User: What is the target, and where does the binder sit?

Advisor: It is a putative bacterial 2'-deoxynucleoside 5'-phosphate N-hydrolase 1. The site centers on a helical stretch near its N-terminus, rich in aromatic side chains. All structures and binding effects here are computed, not measured.

User: The target sequence is MVYLIKVSAQWQSFIPFYYICTGDLYQSNMKKIYFAGSIRGGREDANLYKQIIEYIQRSHKVLTEHIGNRSLSTTSKGREADEKIYLQDTEWLRGCDLVIAECTSPSLGVGYELAYAERHHKPCFILYDKSRTHLSAMLTGNKYYHIFAYERPEEVFDILDKILGNTSTDALSNNHRQTT

The starting design, a 94-residue minibinder, is SHPGETPEERLRREMKKRLKRELKEIRKEFLKIIDRLEAAEEEGADDLEDLFAEFKDVLMDVAVLGDPELQQIDEAIFELMPKKLDELFAKAAQ

Co-folded model of the target and the binder:
Amino acid sequence: MVYLIKVSAQWQSFIPFYYICTGDLYQSNMKKIYFAGSIRGGREDANLYKQIIEYIQRSHKVLTEHIGNRSLSTTSKGREADEKIYLQDTEWLRGCDLVIAECTSPSLGVGYELAYAERHHKPCFILYDKSRTHLSAMLTGNKYYHIFAYERPEEVFDILDKILGNTSTDALSNNHRQTT
Amino acid sequence: SHPGETPEERLRREMKKRLKRELKEIRKEFLKIIDRLEAAEEEGADDLEDLFAEFKDVLMDVAVLGDPELQQIDEAIFELMPKKLDELFAKAAQ
């Protein structure tokens, strides 16, 4: 049993080192990302959202990871349940490092979330399929938003790399870059 | 292939690949050591001490590189460790 006392002491000594190392040095690199997408869109949208969330999660935290799962009920369960959703989502919006919104399918909720994020000075990046839709002037007319049009789904991941800085640390420092 | 890659970018990519491999080996060796300790192989305690020393070195290299994927991998390993150690200690207390 002496060897288990040694094991316990080794583990207890390791814990503070881990938290000092990861708590102070790691936080500047991993982002907390709020992903926004229409929960009332079709199954094709949910599949894309899942792929986007999984891609981001390789390197960052997605606060709204449930958006890619079709298990979420869209049926209102009453005002108390709606209030809990609102309070949770707005807490995540206030605490995130940036917002990524897929806006191909129109959504009042996504529009609200983008305006909420802008009010709280959160960088907002919008993706949409220009072969399927034209965005509202309330989005395209607001220079605060960084808007990326795509035509093919494979382009989405190149855009995500640009937003997340996967190719260089300077990618996010140019938050006024808008692509045509 | 990596056309247009600067020497600095190449060094970062190679270091990331090495550290990712080292993290995977740390997880594997930890689980083997836990199995040995559950079987009362006392030398496993010395090997665990060596594993923690290795993990500390890797964590510092991950911090220097600043790669979020590696950070998520080492976090997953750290979350596993107390679960396995608690199981080991609970068994030994019986």
């Amino acid at each position: 049993m002496v060897y288990l006392i040694k094991v316990s002491a080794q583990w207890q000594s390791f814990i503070p080192f881990y938290y000092i190392c990861t708590g102070d040095l790691y936080q500047s690199n991993m982002k907390k990302i709020y992903f926004a997408g229409s929960i009332r869109g079709g199954r094709e949208d949910a599949n894309l959202y899942k792929q986007i969330i999984e891609y981001i999660q390789r390197s960052h935290k997605v606060l709204t990871e449930h958006i890619g799962n079709r298990s979420l009920s869209t049926t209102s369960k009453g005002r108390e349940a709606d209030e809990k959703i609102y309070l949770q989502d707005t807490e995540w919006l206030r605490g995130c490092d940036l917002v990524i919104a897929e806006c191909t399918s129109p959504s009042l909720g996504v529009g609200y979330e983008l305006a909420y994020a802008e009010r709280h000075h959160k960088p907002c990046f919008i993706l949409y399929d220009k072969s399927r839709t034209h965005l509202s002037a309330m989005l395209t007319g607001n220079k605060y938003y960084h808007i990326f049009a795509y035509e093919r789904p494979e382009e989405v991941f190149d855009i995500l790399d640009k937003i997340l800085g996967n190719t260089s640390t300077d990618a996010l420092s140019n938050n006024h870059r808008q692509t045509t | 292939s990596h056309p247009g890659e600067t020497p600095e970018e190449r060094l970062r990519r190679e270091m990331k690949k090495r550290l990712k491999r080292e993290l995977k080996e740390i997880r594997k060796e930890f689980l083997k050591i836990i199995d040995r300790l559950e079987a009362a192989e006392e030398e496993g305690a010395d090997d665990l001490e060596d594993l923690f020393a290795e993990f500390k070195d890797v964590l510092m290299d991950v911090a220097v590189l600043g790669d979020p994927e590696l950070q998520q991998i080492d976090e997953a390993i750290f979350e596993l460790m107390p679960k396995k150690l608690d199981e080991l200690f609970a068994k030994a207390a019986q």

How do they meet?

Advisor: The binder's second and third helices cover the target's V7, W11, F14, F17 and Y18, mostly with hydrophobic side chains. This design is the first parent, meaning the best so far, on which each candidate is built and against which it is judged.

User: What do the swaps E49D and K56P do?

Advisor: They are predicted to weaken binding. In helix 2, E49 forms a salt bridge with the target's K6, and K56 lies against its F14 and F17. The candidate has no reliable pose, but aspartate shortens the reach and proline probably disturbs the helix.

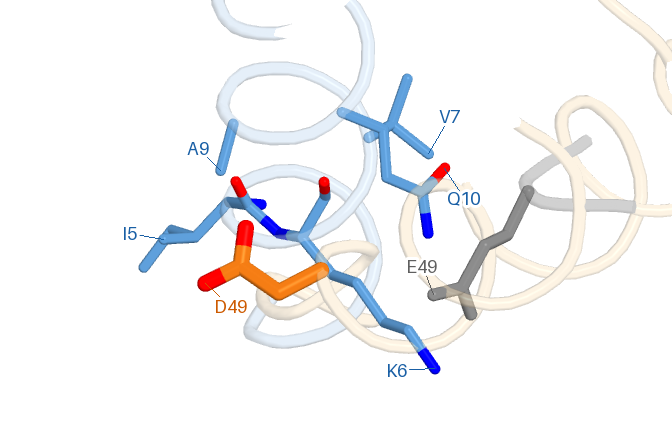
E49D on the parent's pose near target K6 and Q10, with the old side chain gray, the new one orange and target residues blue. Throughout, dashed lines are the polar contacts of just the one model drawn; only those that persist from model to model count as bonds in the text.

User: And F78Q with M81W?

Advisor: The modelled interface deteriorates, and the docking becomes uncertain. In helix 3, F78 nestles among the target's W11, F14, Y18 and Y19, while M81 touches W11. Glutamine gives up aromatic packing, and tryptophan may crowd its neighbors.

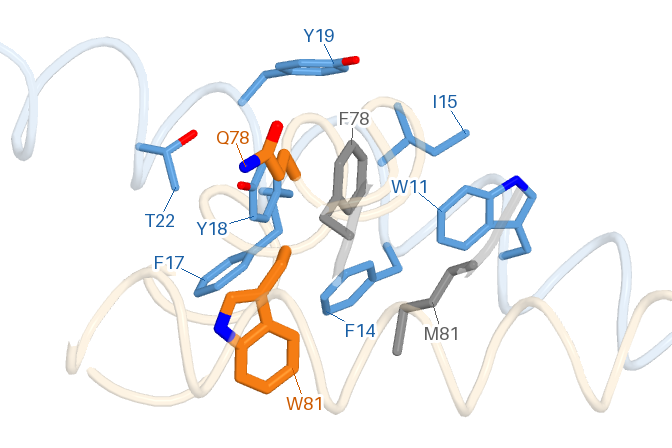
F78Q and M81W on the parent's pose, with target W11, F14, Y18 and Y19.

User: What about M60Q and A63L?

Advisor: The calculation disfavors them. Late in helix 2, M60 rests on target F17, and A63 grazes target C21. With no dependable pose, either added polarity at 60 or added bulk at 63 could be responsible.

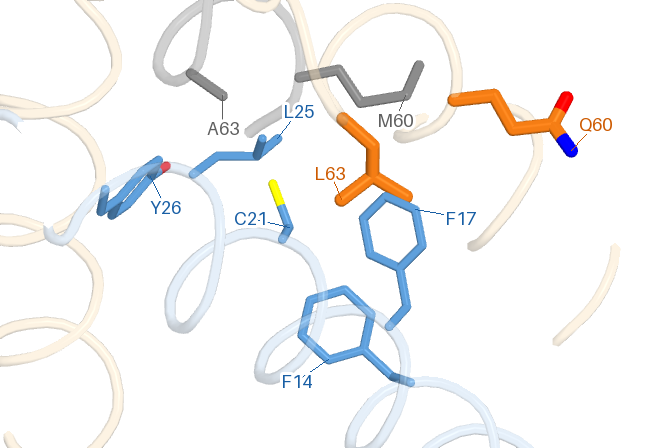
M60Q and A63L on the parent's pose, near target F17 and C21.

User: How do F52Y and P68T fare?

Advisor: They are predicted to be deleterious, leaving the binder's placement unclear. F52 sits against the target's Q10, W11 and F14, where a hydroxyl may be costly to bury. P68 in helix 3 has no lasting target contact, but could matter to the fold.

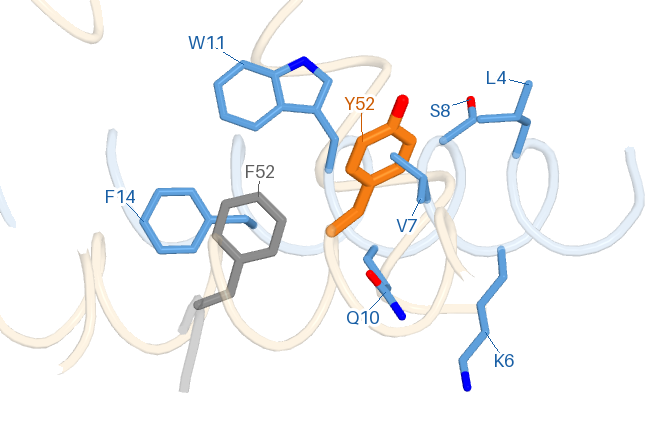
F52Y on the parent's pose, beside target Q10, W11 and F14.

User: What happens with A40G and G66N?

Advisor: The modelled interface improves greatly, making this the new parent. Both are loop positions: residue 40 skims target Y3 before and after, while N66 gains a faint contact with target T167. Elsewhere, binder L11, M15 and M60 now pack against the target's S173, L172 and F125, respectively. The loops may let the binder settle onto a wider surface, though their own contacts do not explain the gain.

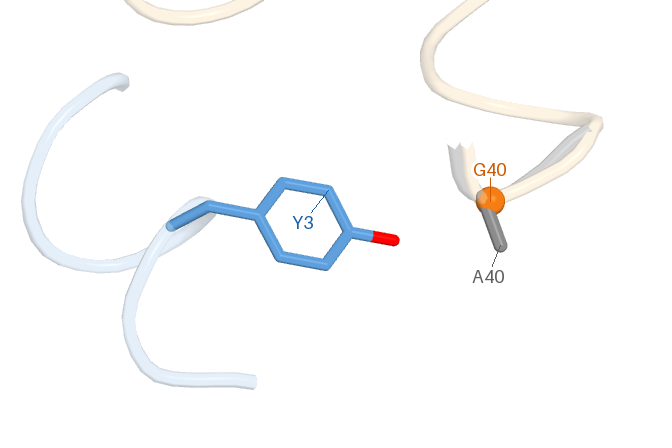
A40G near target Y3, with the old binder laid onto the new pose.

User: What follows from L48G and N66T?

Advisor: They are predicted to weaken binding sharply, and no trustworthy pose emerges. L48 in helix 2 covers target V7; glycine removes that side chain and tends to loosen helices. Threonine also replaces the asparagine beside target T167, so either swap may contribute.

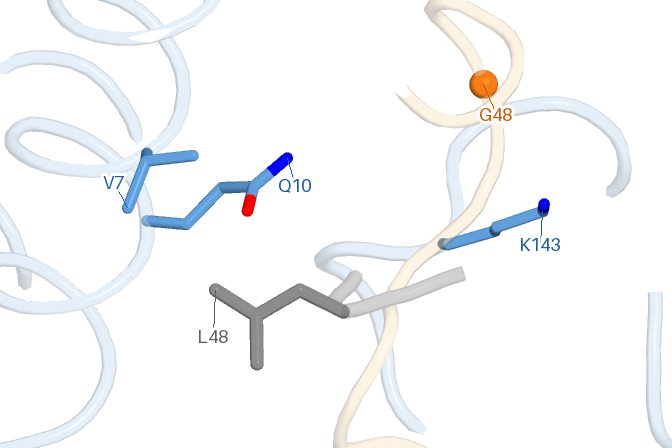
L48G on the parent's pose, near target V7 and Q10.

User: And E49L with D74S?

Advisor: The calculation strongly disfavors the pair and cannot place the binder with confidence. In this parent, E49 lies against the target's Q10 and K143, polar company that probably suits leucine poorly. D74 in helix 3 only brushes target Y18 and T22.

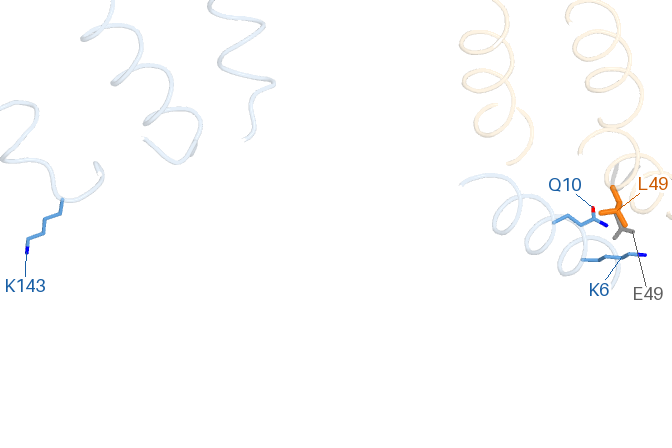
E49L with target K6, Q10 and K143.

User: What do A45G and F78N do?

Advisor: The modelled interface deteriorates badly, with no settled pose. The backbone of A45 in helix 2 hydrogen-bonds to target Q10, and glycine may loosen that segment. Small, polar asparagine is unlikely to replace F78 against the target's aromatic cluster and I15.

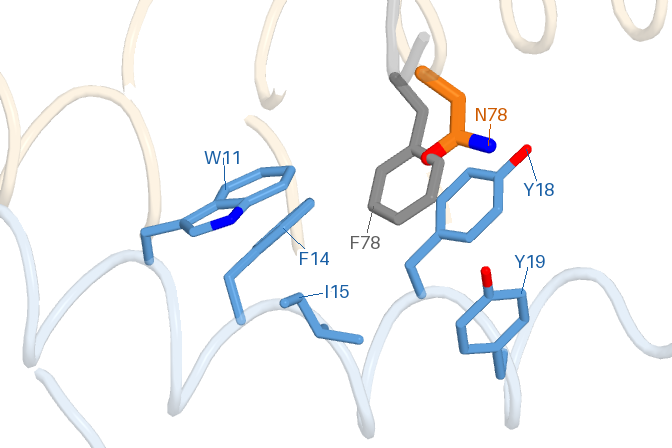
F78N on the parent's pose, among target W11, F14, I15, Y18 and Y19.

User: How about A53D and F55L?

Advisor: These helix 2 swaps are predicted to be highly deleterious. A53 just reaches target H146, and F55 packs against target F14. The new arrangement is uncertain, but the cost could come from a charge near the interface or from the lost ring.

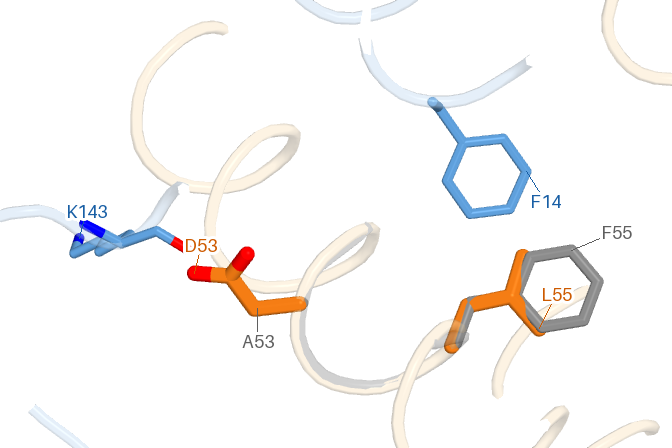
F55L and A53D on the parent's pose, with target F14 and K143.

User: And F52S with K56R?

Advisor: They are strongly disfavored by the calculation, which finds no convincing pose. Serine probably leaves a gap where F52 meets the target's W11 and F14. Arginine keeps the charge of K56, but its broad tip may fit poorly against target F14, F17 and H146.

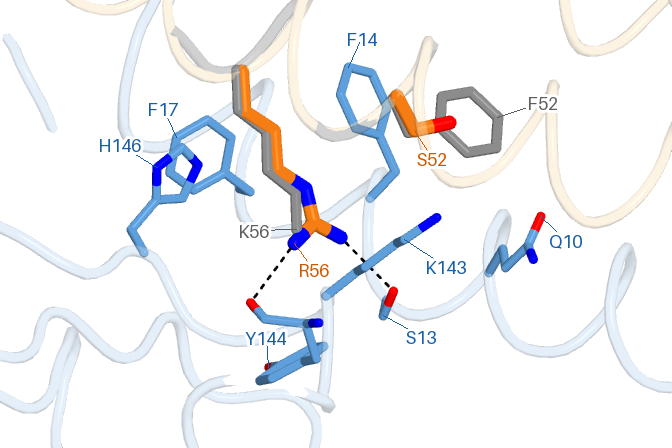
K56R and F52S near target Q10, F14, F17 and H146.

User: What about L48I and L65I?

Advisor: The modelled interface deteriorates. I48 still covers target V7, but at the far end of helix 2, I65 only grazes target L172, where leucine packs against it. Binder A45 loses its hydrogen bond to target Q10, although binder M15 gains contact with target N175 and binder D74 hydrogen-bonds to target Y18. Isoleucine's branching near the backbone may suit this helix less well.

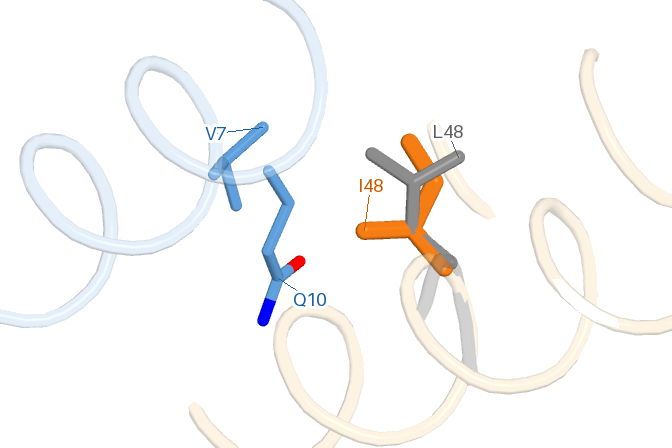
L48I beside target V7 and Q10.

User: What comes of A63H and V64A?

Advisor: They are predicted to be neutral, so the parent stays. Where A63 hardly reaches the target's C21 and G165, histidine packs against both and hydrogen-bonds to their backbones. Binder D74 also bonds to target Y18. However, V64 rests on target K162 and L172, while alanine only skims T167 and L172. Gains and losses may cancel.

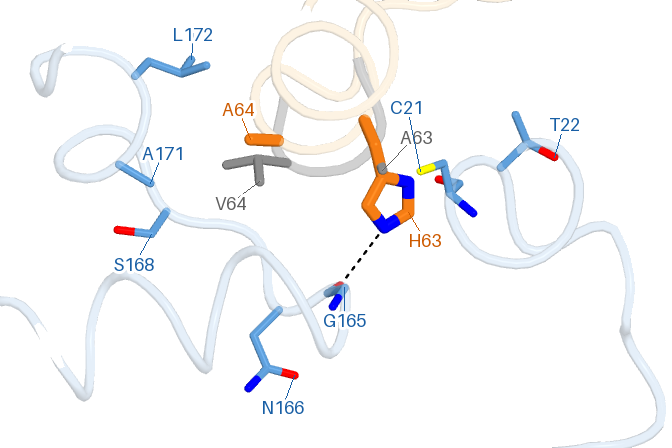
V64A and A63H with target C21, G165 and L172.

User: And G40A with F78Y?

Advisor: The pair is predicted to weaken binding greatly, and the pose becomes doubtful. G40A undoes the loop swap near target Y3, while F78Y brings a hydroxyl to the target's aromatic cluster. Every candidate replacing F78 adds polarity there and loses ground, though each carries another swap.

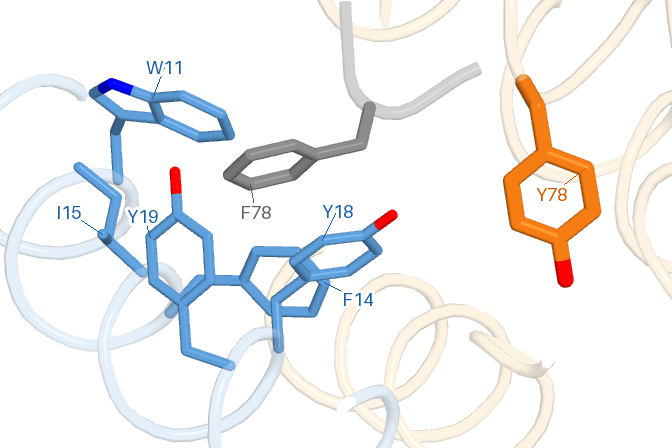
F78Y on the parent's pose, among target W11, F14, I15, Y18 and Y19.

User: How do E8D and F89Y fare?

Advisor: The modelled interface deteriorates severely. E8 in helix 1 hydrogen-bonds to target T169, a contact the shorter aspartate loses. F89 in helix 3 covers target V7 and S8, but tyrosine keeps only S8. The binder shifts, and its L11, M15 and E49 part from the target's S173, L172 and K143, respectively. A hydrogen bond from binder D74 to target Y18 evidently does not compensate.

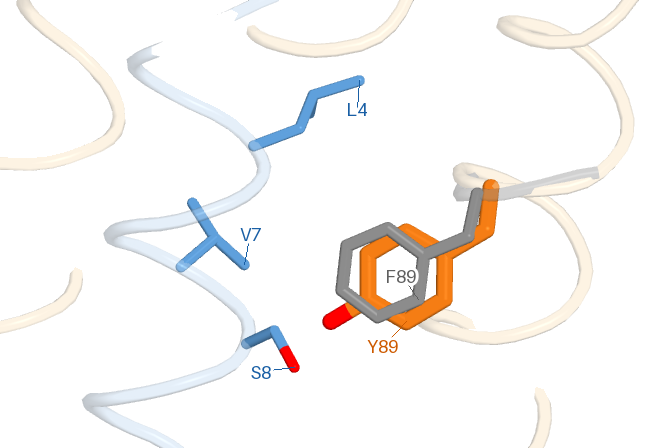
F89Y near target L4, V7 and S8, with the old binder laid onto the new pose.

User: What about E49D with A63N?

Advisor: They are predicted to be highly beneficial, and this candidate becomes the parent. D49 keeps contact with target Q10 but leaves K143. N63 packs against target C21, which alanine only grazes, and hydrogen-bonds to its backbone. That bond plausibly helps, although histidine makes one too without a net gain, and neither swap appears alone. The result also suggests that proline was the liability in E49D with K56P, albeit on a different parent.

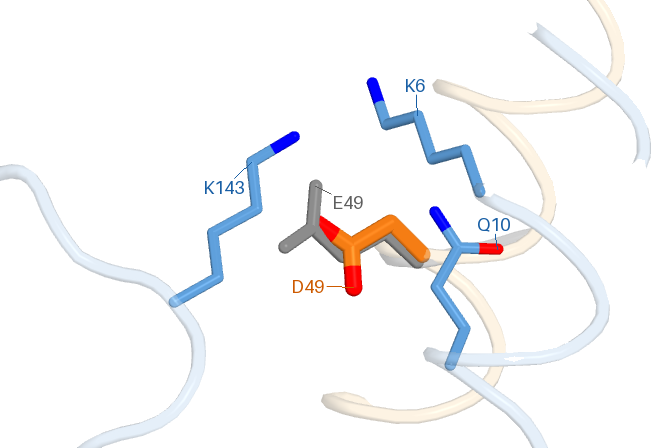
E49D with target K6, Q10 and K143.

User: Which design is best overall?

Advisor: That one, carrying A40G, E49D, A63N and G66N. The calculation favors it far above the start and is confident of its interface.

Its sequence is SHPGETPEERLRREMKKRLKRELKEIRKEFLKIIDRLEAGEEEGADDLDDLFAEFKDVLMDVNVLNDPELQQIDEAIFELMPKKLDELFAKAAQ

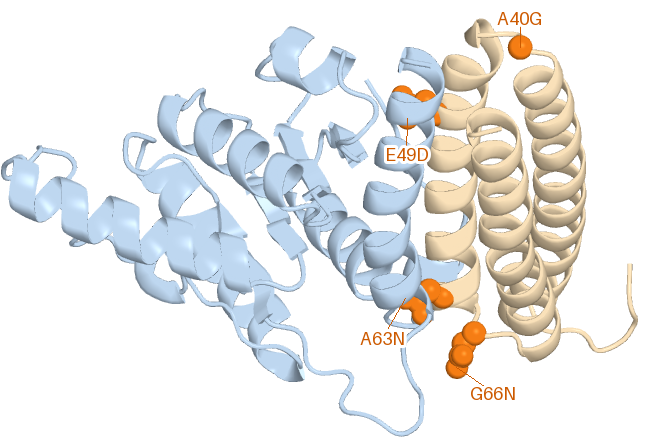
The final complex, with the target pale blue, the binder pale orange and side chains that differ from the start as orange spheres.

User: So what does this target want from a binder?

Advisor: The predictions favor a hydrophobic core, with binder F52, F55, L59 and F78 around the target's W11, F14 and Y18. Binder L48 and F89 cover target V7, M60 meets target F17 and F125, and V64 and L65 reach target L172.

Around that core, they favor polar partners: binder D46, D50, D57 and D61 form salt bridges with the target's K6, K143, R177 and K162, respectively, and N63 bonds to the backbone of target C21. The favored loops carry G40 and N66.

They disfavor smaller or more polar residues in the core, even tyrosine for phenylalanine, as well as glycine or proline within helix 2 and isoleucine for its leucines. Since all swaps come in pairs, these preferences remain inferences.